An exposed β-strand poses two chemical problems at once: its backbone needs hydrogen-bond partners, and the mixed polar and nonpolar side chains around it need compatible neighbours. Such a site is found on our target, a TROVE domain-containing protein from Micromonospora.

Target sequence: MRGRHPEIPADLTMLHARAELTGYRALLKNLRNFDDAGVPDYAAERVAARLADPARVAKSRLFPVNFYGAHKAVGSLRWGAALEKALQASLGYVPALTGRTLVVVDQSPSMFPGYPVSSKQQHEHITNAGLAKLFGSAVALRAADATLAGYGNTSYPVEFRGGDPLLRLIERPLG

The starting minibinder has 79 residues: SEDDELEGRLTPVAPFDGEFREATEEEKREAREALRRELRRRIVLKMIREHLAANPDAEEVDVSIFSKGLNAPFKVPNN

A model of the two together, with the target as the first chain:
């Protein structure tokens, strides 16, 4: 077996040790390496359980963008459920606005790669439109009284309820 | 115009902390410039008018515009 790390089977043993001894951030950053190394199901289940633990998410002080970025980067179904749970738990670090808030999310054509007049891409794995949607949805879900809306060539409300999954709002097609 | 008057009432405020860091003065200017593009300006100002109309009892409302993961927050007096 061979991955981006040393070519010997000790990588699987080190994976188990790192999963038990390594901090949350490093665990999150190594998911593709675990896939490349072909980690067995029992090791993946232990990693997934640590990723999804709300207490560990809170201690990590990571924000929703970190978890959604990882979700987009890994591409494999193996980690998806754990990353979704971690993403949802990370809402705890989003400020809970108390006022009457309109949240407006830019989804115009320049926010997507491949358009002739595209803005510079700000994130390796998330489109600029995706970043706007992620941040706006997170703020809206945490706020006491928020109206969420998107705009592109037209404008549209984005209906949601308190407690809705953040990933569902982010992945819902808009406009 | 009425759009010019409403846009002039948008009062920039500091954003919240974290990944939603306070926008720099240059980023605030860029957000206002993006808002001023003809089509986007009309659409966003229309949404702000609708929000004000839906909150007639509020002396002011908050508006946060997210572009490229950056928050451009404003307070808007309700007349």

All structures and binding outcomes here are computed predictions, not measurements.

At the start, binder residues D62, S64 and F66 pair with the target backbone from R100 to D106. A binder helix lies alongside, setting V44 and M47 against target Y151. Each mutant is built on the incumbent, the best design so far, and compared with it. Mutations always name binder residues.

The first mutant, E19W/G69A, is predicted to weaken binding greatly. Neither original residue has a steady target contact, and the mutant cannot be placed reliably on the target, so contacts do not explain the loss.

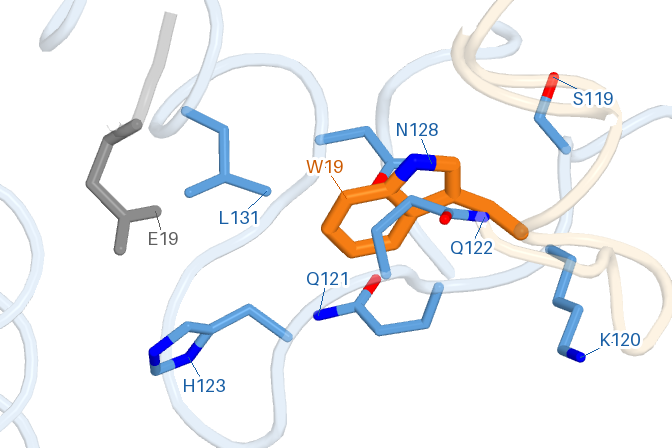
E19W laid onto the earlier pose near target Q122, H123 and L131, with the old side chain gray, the new one orange and the target blue. Only one of the repeated predictions is pictured each time, with dashes for its possible hydrogen bonds; some don't hold up in repeat predictions, and the text doesn't count them.

With S64V, the modelled interaction gets stronger, and this mutant becomes the incumbent. Valine keeps serine's backbone hydrogen bonds to target L102 and V104. Its β-branched, nonpolar side chain favors strand geometry and probably suits these greasy surroundings. Elsewhere, binder F20 meets target L97, and binder E38 hydrogen-bonds to target Y151, though close to the like charge of target D106.

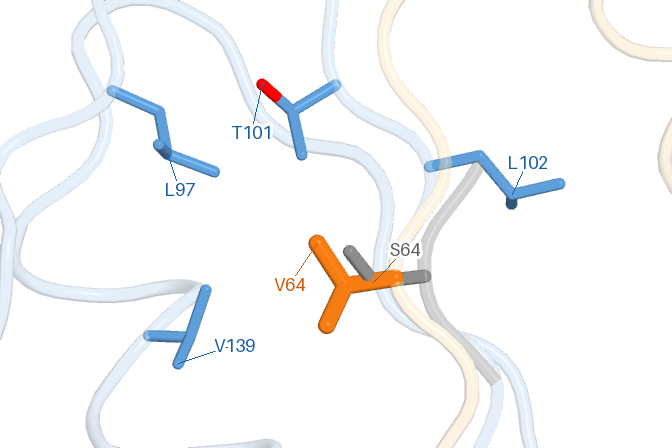
S64V beside target L97, T101, L102 and V139.

F16I/E38A/K68R leaves predicted affinity about the same, and the incumbent stands. I16 keeps target V139 but loses P95 and L97, while R68 trades target M111 and N128 for S119. A38 gives up both the bond to target Y151 and the likely repulsion from D106, so gains and losses may cancel.

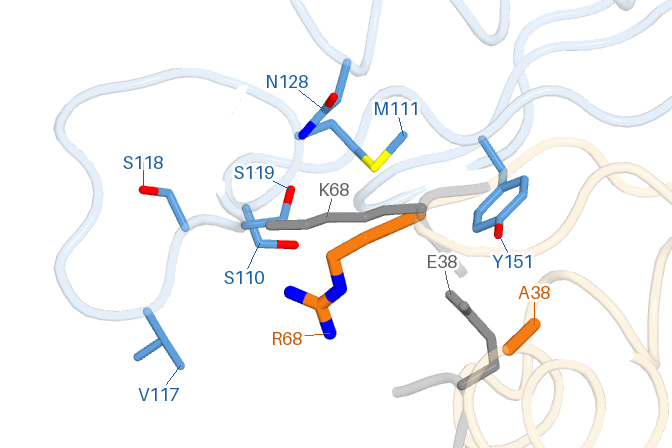
K68R and E38A with target M111, S119, N128 and Y151.

R40V/D62T also makes little difference to modelled binding. V40 still touches target Y151 but lacks arginine's hydrogen bonds to G152 and N153. T62 preserves the pairing with target R100 and L102, as one might expect of bonds made by the backbone.

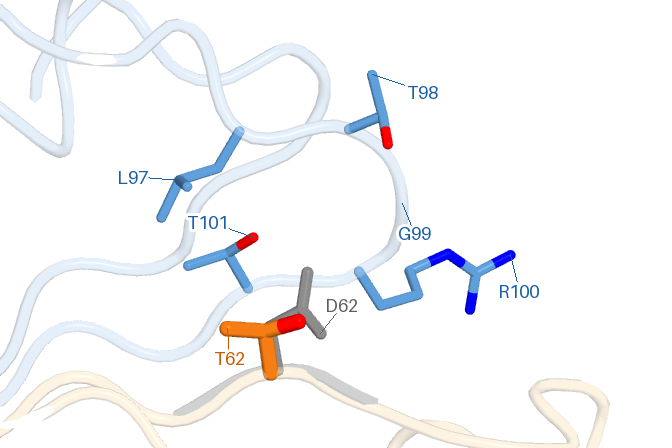
D62T near target G99, R100 and T101.

Predicted affinity decreases with N55E. A hydrogen bond to target R100 becomes a salt bridge, while binder H51 loses its bond to the R100 backbone. Binder D57 already pairs with this arginine in the starting design, so a second carboxylate may add little while disturbing its neighbours.

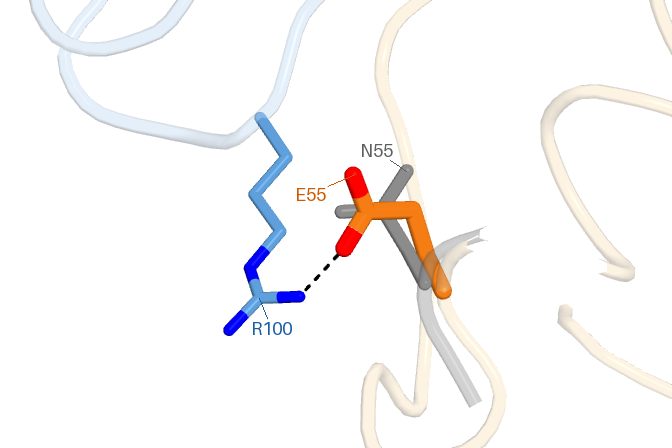
N55E next to target R100.

I65D is predicted to weaken binding. Aspartate still touches target V104 and adds a hydrogen bond to Y151, but binder E38 and R40 lose their bonds to target Y151 and G152, respectively. Stripping water from a charge beside nonpolar V104 probably costs more than the new bond repays.

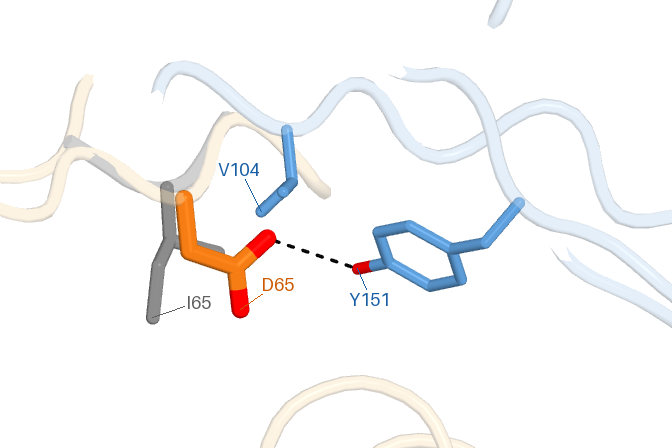
I65D with target V104 and Y151.

In M47Y/D62F, the modelled interaction gets weaker. Y47 reaches the backbone of target Y156 but gives up methionine's contact with Y151, and binder R40 loses its hold on target Y151 and G152. F62 adds packing against target L97 and G99. The larger rings may unsettle the fit, although their effects cannot be separated.

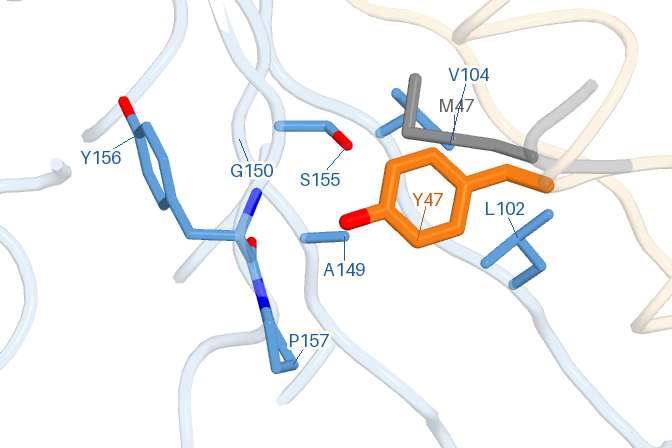
M47Y among target V104, A149, S155 and Y156.

F20V has essentially no effect on predicted affinity. The shorter side chain no longer reaches target L97, suggesting that this contact contributes little in the current pose.

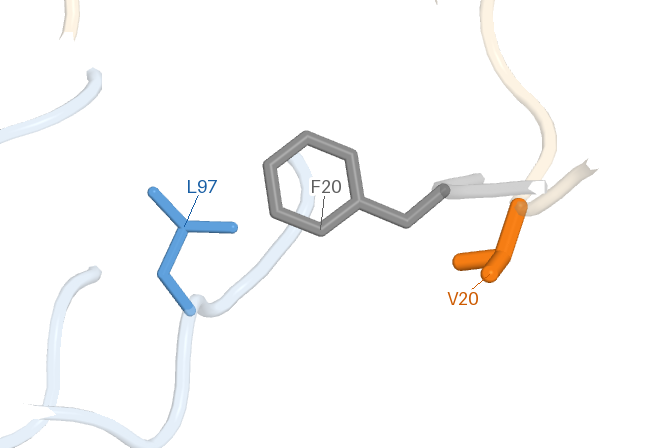
F20V near target L97.

For F16H/V64E, predicted affinity decreases sharply. Histidine abandons phenylalanine's contacts with target P95, L97 and V139. E64 keeps the strand pairing but presses a charged side chain against target L97 and V103. Both mutations bring polarity to a nonpolar patch, and either could account for the loss.

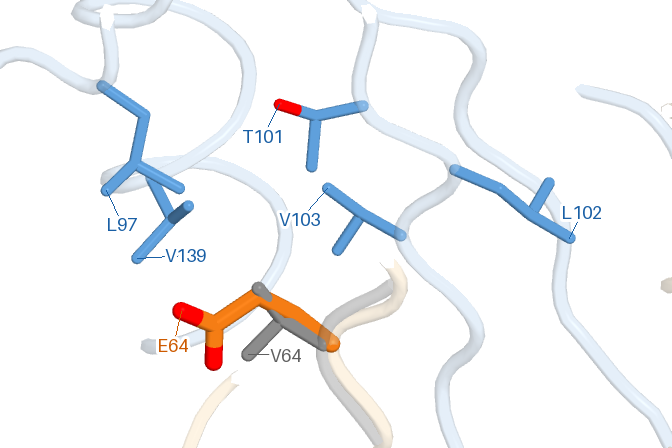
V64E among target L97, V103 and V139.

A23S/K68G is predicted to strengthen binding, and both mutations join S64V in the incumbent. Position 23 has no steady target contact before or after. Where lysine rested on target M111 and N128, glycine makes a backbone hydrogen bond to A132, and binder G69 gains one to target Q122. Glycine's flexibility plausibly lets the loop settle closer, though K68G is not tested alone.

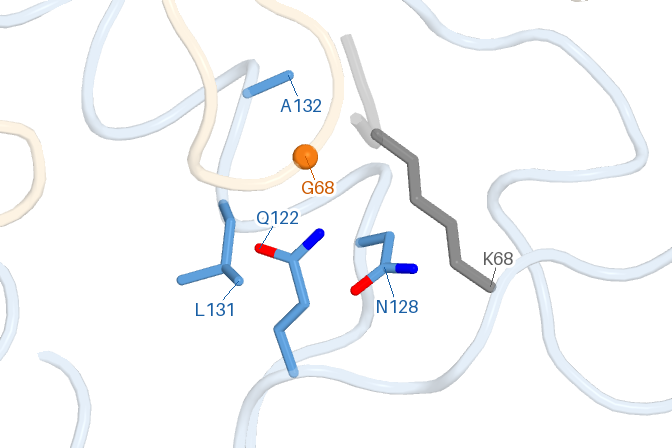
K68G near target Q122, N128 and A132, with the old binder laid onto the new pose.

Modelled binding holds roughly steady with E38H, which is not kept. E38 has no steady contact in this incumbent, whereas histidine packs against target Y151 and hydrogen-bonds to it. However, the backbone bonds from binder G68 and G69 disappear, perhaps offsetting that gain.

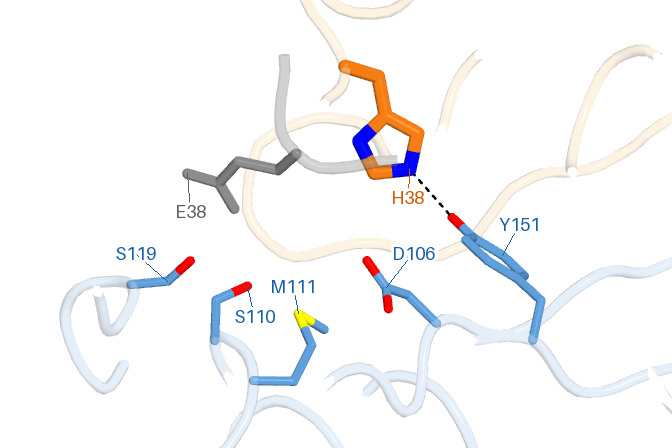
E38H with target D106, M111 and Y151.

L39F/V61D makes the modelled interaction much weaker. Position 39 has no steady target contact either way, and position 61 only grazes target R100. Yet binder H51 loses its hydrogen bonds to the backbone of target R100 and L102. The damage may be indirect, since aspartate is a poor strand former.

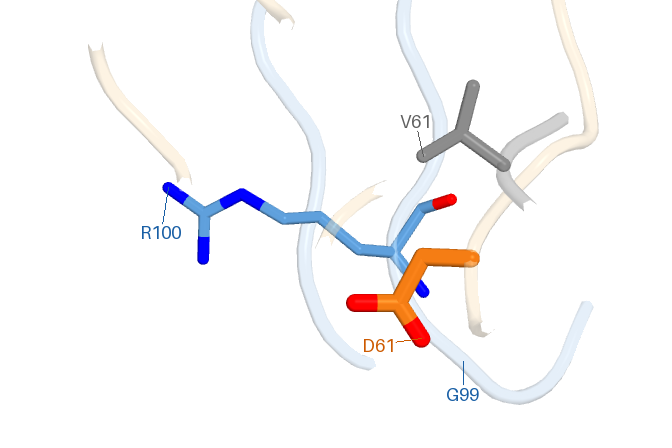
V61D beside target G99 and R100.

V61E alone is predicted to weaken binding severely. The glancing contact with target R100 vanishes, the pose shifts, and binder F16 comes away from target P95 and L97. Both mutants with an acid here fare badly, which suggests that valine supports the binder's own structure and so positions the strand.

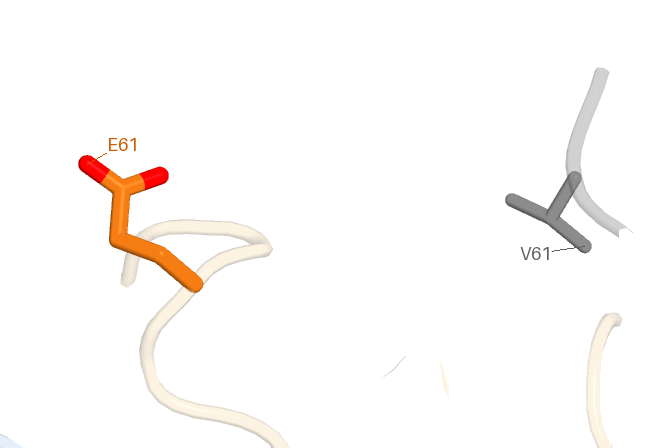
V61E, with the old binder laid onto the new pose.

With F20M/V63I/G69Q, predicted affinity decreases. M20 retains target F135 but loses P95, I63 still touches target L102, and Q69 keeps the bond to target Q122 while adding packing on Q122 and F135. Binder I43 and S67 lose packing elsewhere. These modest changes do not single out a cause.

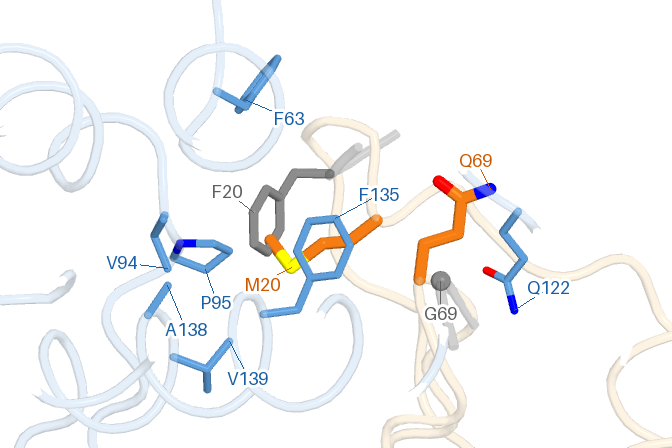
F20M and G69Q with target P95, Q122 and F135.

The modelled interaction gets stronger with L39P/M47L/P73V, which becomes the incumbent. Leucine keeps methionine's contacts with target V104 and S155 and exchanges Y151 for A149, while binder F16 regains target V139. Positions 39 and 73 have no steady target contact before or after. Leucine may fit more snugly, or the proline changes may reshape the backbone, but none can take sole credit.

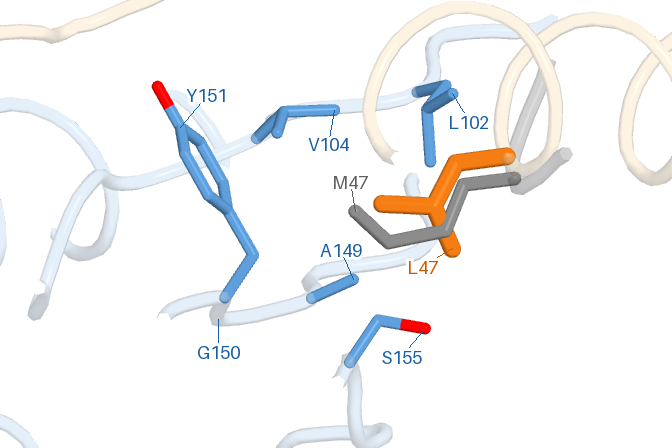
M47L among target V104, A149, Y151 and S155.

The best design overall is therefore A23S/L39P/M47L/S64V/K68G/P73V, with predicted affinity far above that of the start.

Final sequence: SEDDELEGRLTPVAPFDGEFRESTEEEKREAREALRREPRRRIVLKLIREHLAANPDAEEVDVVIFSGGLNAVFKVPNN

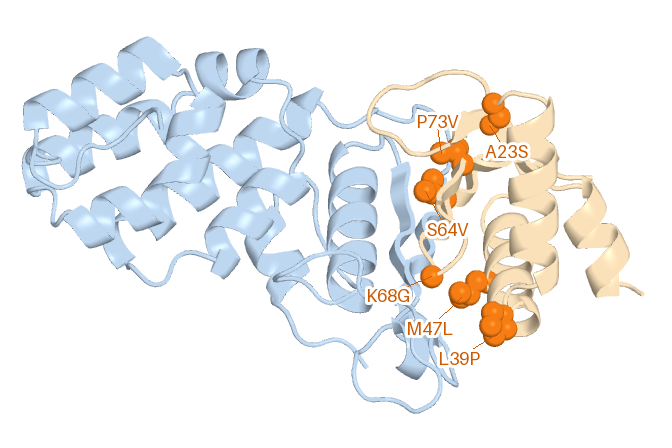
The final complex, with the target pale blue, the binder pale orange and side chains that differ from the start as orange spheres.

For this target, the predictions favor a binder strand that pairs through positions 62, 64 and 66. Position 62 appears to accept aspartate or threonine, 64 prefers valine to serine, and F66, never varied, spreads its ring across target V103, F135 and V139. Nonpolar side chains are favored at binder positions 16, 61 and 65. Leucine at 47 and glycine at 68 also look suitable, although each arrives with other mutations.

Around this core, the modelled interface uses aliphatic binder residues I43 and V44 to cover target Y151, with binder R40 hydrogen-bonding nearby, while binder H51, a neutral N55 and an acidic D57 engage target R100. The predictions argue against acids at binder positions 55, 61 and 65 and, less certainly, against an acid at 64 or aromatic rings at both 47 and 62.